The target is a bacterial LysR family transcriptional regulator.

Target sequence: MRLRYIELFHAVLSTGSLTGAANLLNISQPAASKALQQAESHLGFPLFSRVRGRLQPTQQALLMRHHIDRIMQEMYDLQRLSANITRPE

Starting minibinder sequence: SEESEEEKIDKLADKLGKEIISGKISEEDVEKKGSKLKNAKYLEDLADYARDEGASKKYYDILIRLAEKLKQ

The predicted pose of the binder on its target:
């Protein structure tokens, strides 16, 4: 499992669309589409399904959501820690 | 080394997406270029992109039709 797949999955969940995820990650929408296909191919199951023209998380994706959210939170915490290492209080 | 077929398809998808959003592409060219992708998920996602960005509904309809043909 690559970190970029986790970031993409989190971005689609957070924005509700592949277009929004692409904007958030500052990549083209087709690049986001390909990355999602690669993530699903690597996992061996879909993360999203198209329902009435909208992407909805699959049951499999929902099982992973808690872990994805924790990984993203730990990444943000690490970024904050690194920014503050040279600032004594 | 030489550009793979996958890389060529990815570049085509990126360029087609930009052309669709600009609105400066004919329906014929959307169909022609879209058919070269041979990837239903790319086509569906591009159609959603066109809709989300407010591009002409005719581009959405073409891209969905192409995707449906690949699924049959």
């Amino acid at each position: 499992m690559r970190l970029r797949y986790i970031e993409l999955f989190h971005a689609v969940l957070s924005t509700g669309s592949l277009t929004g995820a692409a904007n958030l990650l500052n990549i083209s929408q087709p690049a986001a589409s390909k990355a999602l296909q690669q993530a699903e191919s690597h996992l061996g199951f879909p993360l999203f399904s198209r329902v009435r023209g909208r992407l909805q998380p699959t049951q499999q994706a929902l099982l992973m959501r808690h872990h994805i959210d924790r990984i993203m939170q730990e990444m943000y915490d690490l970024q904050r820690l690194s920014a503050n290492i040279t600032r004594p209080e | 080394s030489e550009e793979s077929e996958e890389e060529k398809i990815d570049k085509l998808a990126d360029k087609l997406g930009k052309e669709i959003i600009s609105g400066k592409i004919s329906e014929e060219d959307v169909e022609k270029k879209g058919s070269k992708l041979k990837n239903a998920k790319y086509l569906e996602d591009l159609a959603d992109y066109a809709r989300d960005e407010g591009a002409s509904k005719k581009y959405y309809d073409i891209l969905i039709r192409l995707a449906e043909k690949l699924k049959q």

Every structure here, and every gain or loss in affinity, is computed rather than measured.

Problem: What does D45S, in helix 3, do to the starting binder?

Solution: It is expected to reduce affinity. The binder's D45 lies against target L18 and S33 and hydrogen-bonds to S33, with a backbone hydrogen bond to Q29. With serine, no reliable binding arrangement emerges. A shorter, uncharged side chain probably cannot take over these roles.

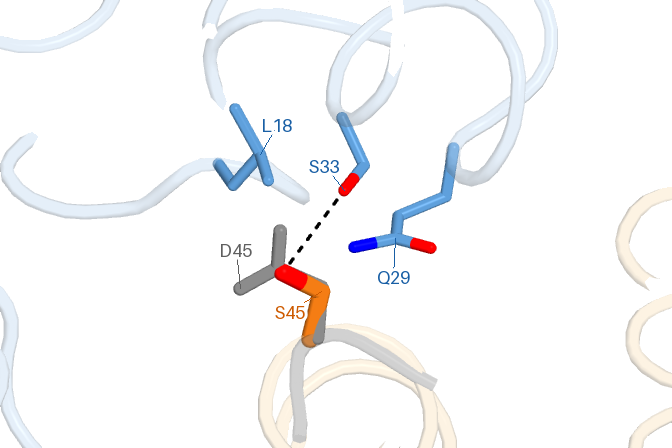
D45S beside target L18, Q29 and S33, with the old side chain gray, the new one orange and target residues blue. Each close-up shows one of several predicted models, with close polar atoms joined by dashes; some don't hold up in repeat predictions, and the text doesn't count them.

Problem: How does the starting binder respond to D14E, in helix 1?

Solution: This replacement is expected to enhance affinity greatly, and the candidate becomes the current lead. Both aspartate and glutamate hydrogen-bond to target S28, so the contacts alone do not explain the gain. The extra methylene may let the carboxylate reach its partner more comfortably.

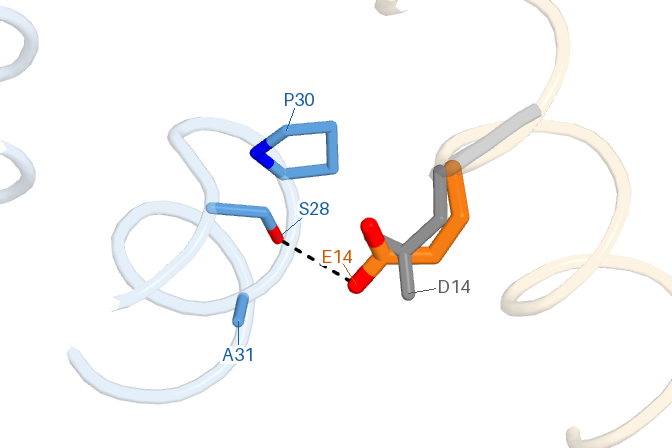
D14E with target S28, P30 and A31.

Problem: Does Y60E, in helix 4, help or hurt the current lead?

Solution: It is expected to enhance affinity, so it is carried forward. The tyrosine hydrogen-bonds to target R50, whereas the glutamate has no lasting contact with the target. However, the binder's E44 and D45 both gain salt bridges to R50. Removing the ring may free the arginine to pair with these acids.

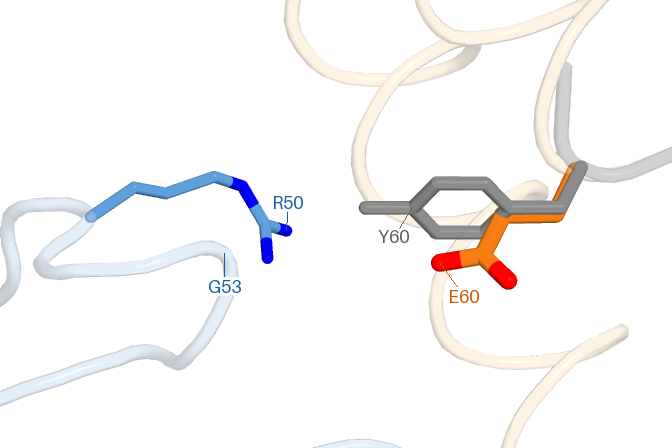
Y60E with target R50 and G53.

Problem: What follows from D10M, in helix 1?

Solution: A large reduction in affinity is expected. Aspartate rests against target K34 and forms a salt bridge with it; methionine touches K34 and P30 but has no charge. Binder residues E6, A13 and E14 gain packing, while N39 loses its hydrogen bond to target Q37 and Y42 leaves target P30. The added packing apparently cannot repay these losses, and D10 stays.

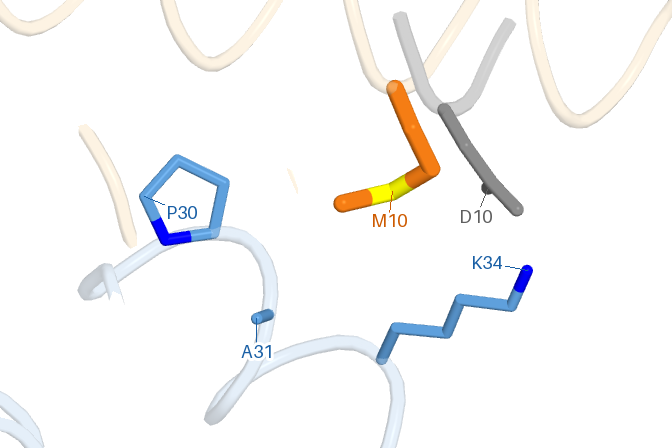
D10M with target P30, A31 and K34.

Problem: How does a candidate with D45A, in helix 3, compare with the current lead?

Solution: Alanine is expected to reduce affinity sharply. By now D45 has a salt bridge to target R50 as well as its contacts with L18, Q29 and S33. A methyl group can neither pair with a charge nor accept a hydrogen bond, which may be why the candidate finds no convincing fit.

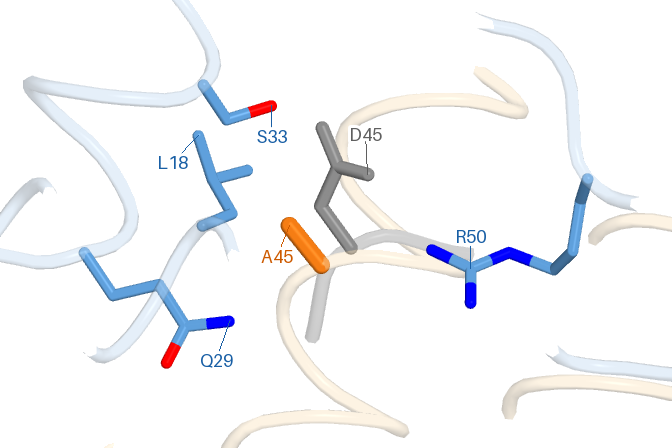
D45A with target L18, Q29, S33 and R50.

Problem: What is the joint effect of A13L, in helix 1, and D48E, in helix 3?

Solution: Together they are expected to enhance affinity, and both enter the current lead. Leucine sits against target P30, which alanine only grazes. E48 keeps the aspartate's salt bridge to target R50 and adds packing against S17, L18 and R50. It also hydrogen-bonds to T19, Q29 and the backbone of L18 and T19.

Smaller contacts rearrange, and the binder's E6 loses its salt bridge to target K34. Greater reach plausibly helps at both replaced positions, but neither can be credited alone.

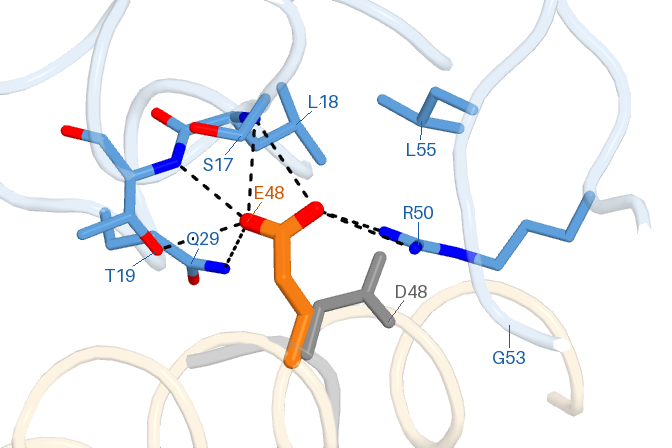
D48E with target S17, L18, T19, Q29 and R50.

Problem: What happens with Y42N, in helix 3?

Solution: This candidate is expected to reduce affinity greatly. The tyrosine spreads across target S33, K34 and Q37, and with asparagine the binder cannot be placed reliably. A small polar amide is probably a poor substitute for the broad face of a ring.

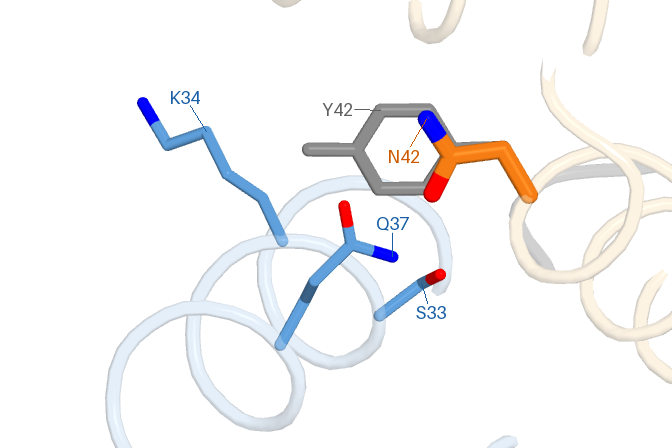
Y42N laid onto the earlier design's pose, with target S33, K34 and Q37.

Problem: Is E44I, in helix 3, a gain or a loss?

Solution: The replacement is expected to reduce affinity substantially. Isoleucine leans on target R50 just as glutamate does, but three other contacts disappear: binder E14 with target P30, Y42 with S33, and E48 with L18. Losing negative charge near the arginine, or adding a branched side chain, may unsettle the wider interface.

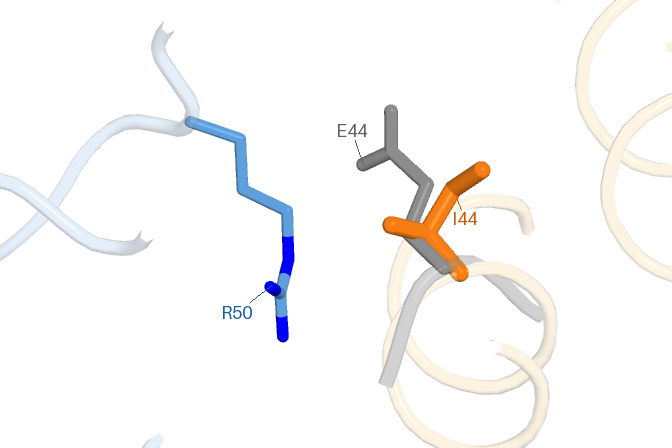
E44I with target R50.

Problem: How does the combination of E14N, in helix 1, and L46Y, in helix 3, fare?

Solution: A steep drop in affinity is expected. In the current lead, E14 hydrogen-bonds to target S28 and touches P30, while L46 only brushes Q29 and P30. The candidate has no dependable docked structure. Asparagine may be too short or tyrosine too bulky; the pair cannot tell us which.

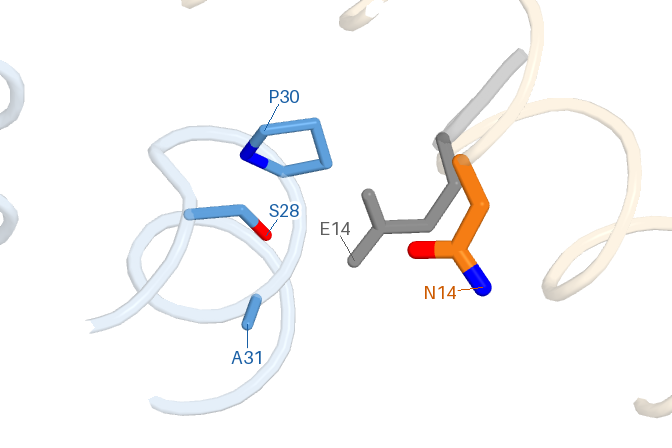
E14N with target S28, P30 and A31.

Problem: What does R51T, in helix 3, do to the current lead?

Solution: It is expected to reduce affinity markedly. The binder's R51 is near target R50, so removing one positive charge might seem helpful, yet the threonine candidate settles into no clear position. The contacts leave this unexplained. One possibility is that threonine, which branches close to the backbone, supports the helix less well.

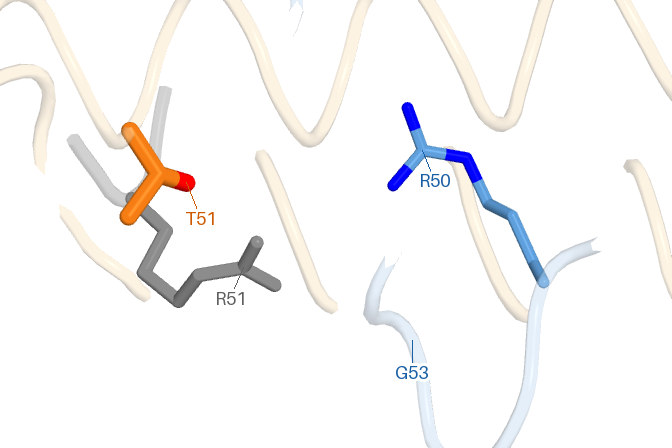
R51T laid onto the earlier design's pose, with target R50 and G53.

Problem: What results when K41R accompanies Y42N in helix 3?

Solution: The pair is expected to reduce affinity greatly. Arginine preserves the lysine's salt bridge to target E40 and adds packing on Q37. Asparagine trades the tyrosine's contacts with target S33, K34 and Q37 for a hydrogen bond to Q37.

The binder shifts, its E14 leaves target P30, and its E48 loses hydrogen bonds to target T19 and Q29. Since Y42N alone also fares badly, it is the likelier cause, and K41R does not rescue it.

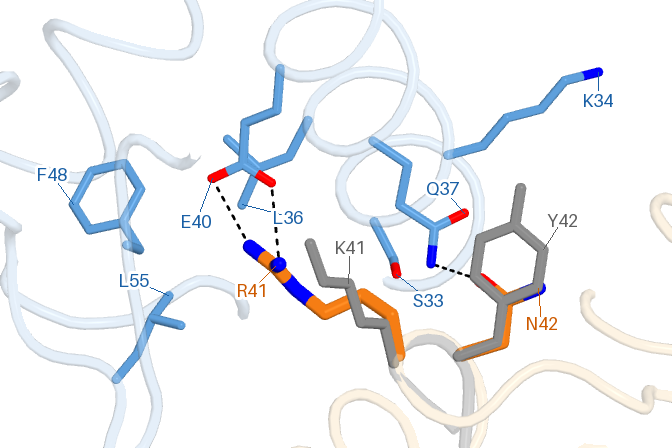
K41R and Y42N with target S33, K34, Q37 and E40.

Problem: How does D52T, in helix 3, affect the binder?

Solution: Threonine here is expected to reduce affinity considerably. D52 nestles against target T19 and hydrogen-bonds to it, and without the aspartate the complex becomes uncertain. Although threonine can also hydrogen-bond, its hydroxyl probably lacks the reach and accepting strength of a carboxylate.

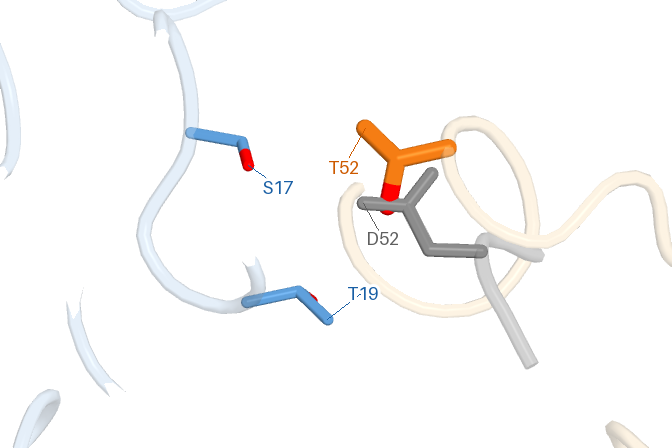
D52T with target S17 and T19.

Problem: What is the outcome of combining D45W and D52T in helix 3?

Solution: Again, a large reduction in affinity is expected. The candidate removes the acid that engages target L18, Q29, S33 and R50 along with the one that engages T19, and no trustworthy arrangement remains. Tryptophan may crowd the site, but D52T is damaging by itself, so the ring's own effect is unknown.

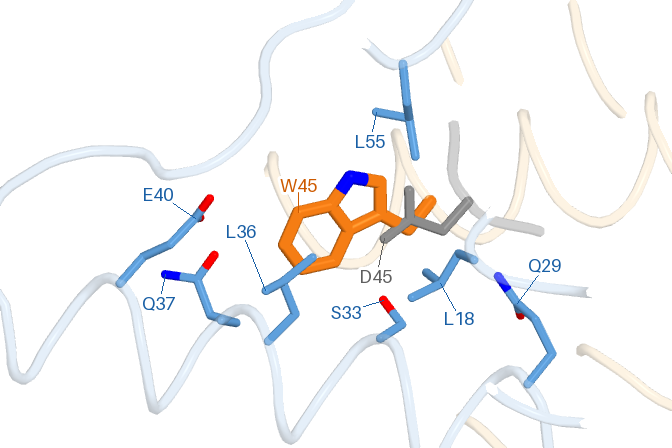
D45W with target L18, Q29, S33 and Q37.

Problem: How do L13E, in helix 1, and E48K, in helix 3, perform together?

Solution: They are expected to reduce affinity severely. L13 covers target P30, and E48 links target S17, L18, T19, Q29 and R50; the candidate yields no credible complex. Glutamate puts a charge by the nonpolar proline, while lysine cannot accept hydrogen bonds through its side chain and should repel R50. Either could be responsible.

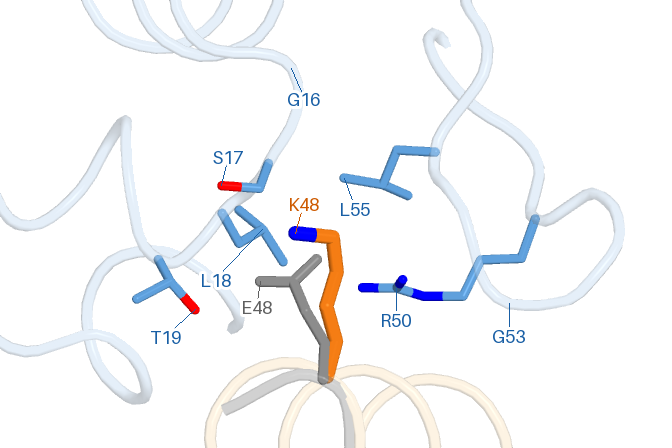
E48K laid onto the earlier design's pose, with target S17, L18, T19 and R50.

Problem: What comes of D10Y, in helix 1, together with N39Y, in a loop?

Solution: The two tyrosines are expected to reduce affinity greatly. They displace the binder's salt bridge to target K34 and the amide that hydrogen-bonds to target Q37, and the binding position becomes unclear. The result fits the need for an acid suggested by D10M, though N39Y may contribute too.

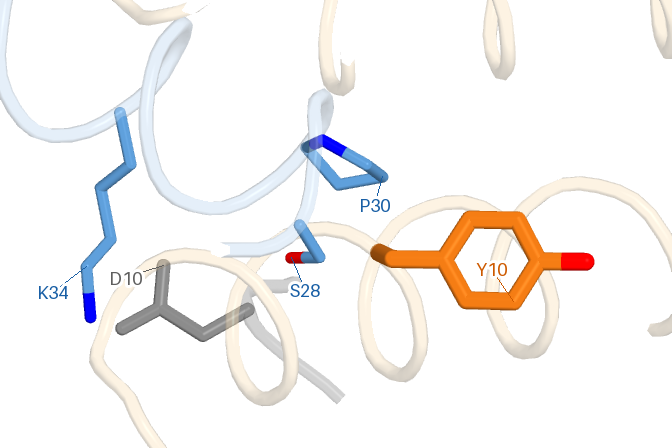
D10Y laid onto the earlier design's pose, with target S28, P30 and K34.

Problem: How does a candidate carrying E14K, in helix 1, and D45Q, in helix 3, compare?

Solution: It is expected to reduce affinity by a wide margin. The acid at target S28 and P30 turns positive, and the acid between target S33 and R50 becomes a longer, neutral amide. No well-defined fit is found. Both carboxylates may matter, but their shares cannot be separated.

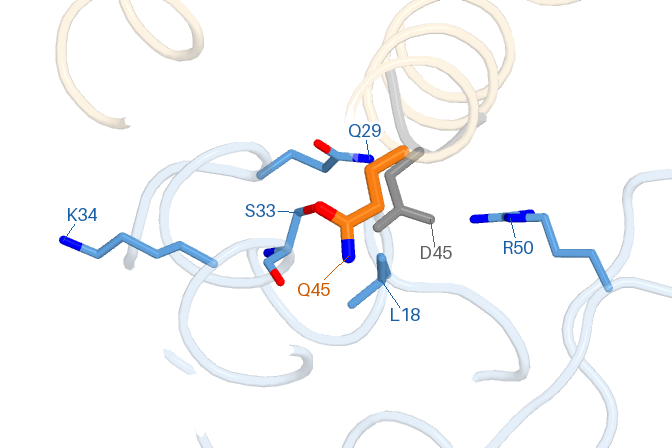
D45Q laid onto the earlier design's pose, with target L18, Q29, S33 and R50.

Problem: What is the effect of Y42V, in helix 3?

Solution: Valine is expected to reduce affinity, though less than asparagine does. It only skims target S33 and Q37, where tyrosine covers both and K34. Binder E14 also loses target P30, and E48 loses its hydrogen bond to target Q29. A small nonpolar side chain seems to do only part of the ring's job.

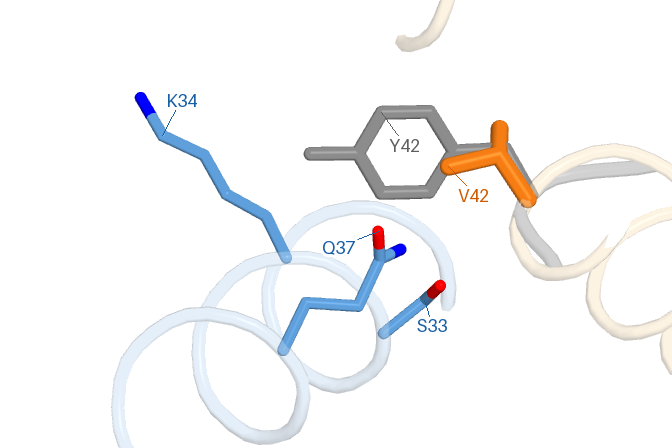
Y42V with target S33, K34 and Q37.

Problem: Does L46F, in helix 3, help or hurt?

Solution: It is expected to reduce affinity strongly. Phenylalanine presses on target P30, whereas leucine hardly reaches Q29 or P30. However, binder L13 and E14 both lose P30, and E48 loses its hydrogen bond to target Q29. The ring probably crowds out more useful contacts, which could also apply to L46Y.

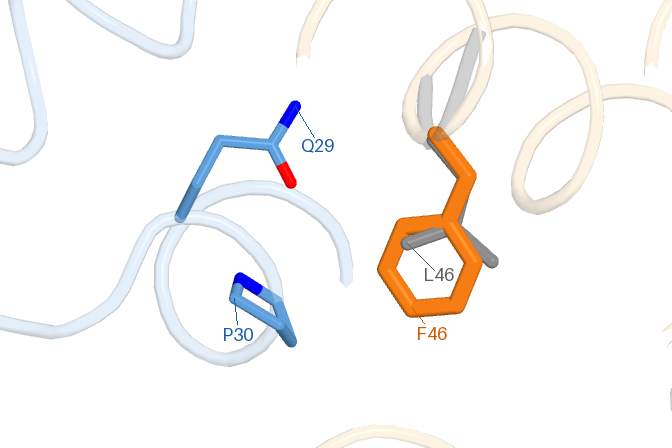
L46F with target Q29 and P30.

The best design overall carries A13L, D14E, D48E and Y60E, and is expected to enhance affinity greatly over the start.

Its sequence is: SEESEEEKIDKLLEKLGKEIISGKISEEDVEKKGSKLKNAKYLEDLAEYARDEGASKKYEDILIRLAEKLKQ

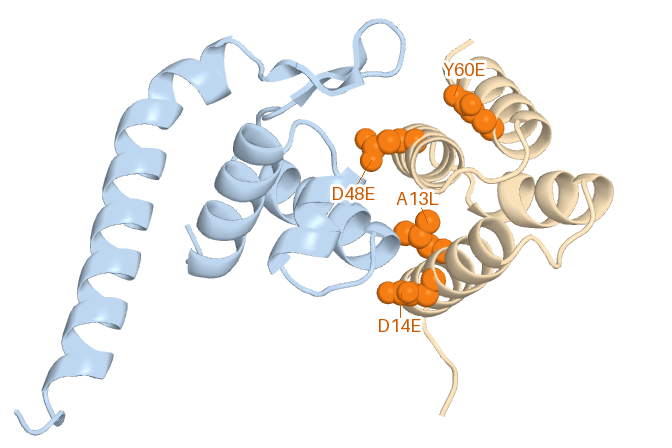
The whole final complex, with the target pale blue, the binder pale orange and side chains that differ from the start as orange spheres.

The predictions favor a binder whose helix 3 presents acids of the right length. Aspartate at 45 serves target S33 and R50, glutamate at 48 reaches the target's L18 and T19 backbone as well as Q29 and R50, and aspartate at 52 meets target T19. Glutamate is preferred to isoleucine at 44, and to tyrosine at 60, even though E60 makes no steady contact.

On helix 1, the predictions favor aspartate at 10 for target K34 and glutamate at 14 for target S28. Leucine at 13 suits target P30, although it is only tested alongside another replacement. Binder position 42 does best with tyrosine's broad ring across target S33, K34 and Q37. Nearby, binder N39 and K41 provide polar partners for target Q37 and E40, with their separate value untested.

The changes to avoid, by these predictions, are neutralizing or reversing the interface acids, shrinking Y42, putting an aromatic ring at 46 and replacing R51 with threonine. Extra packing appears to be a poor trade when it costs a salt bridge or disturbs neighboring hydrogen bonds.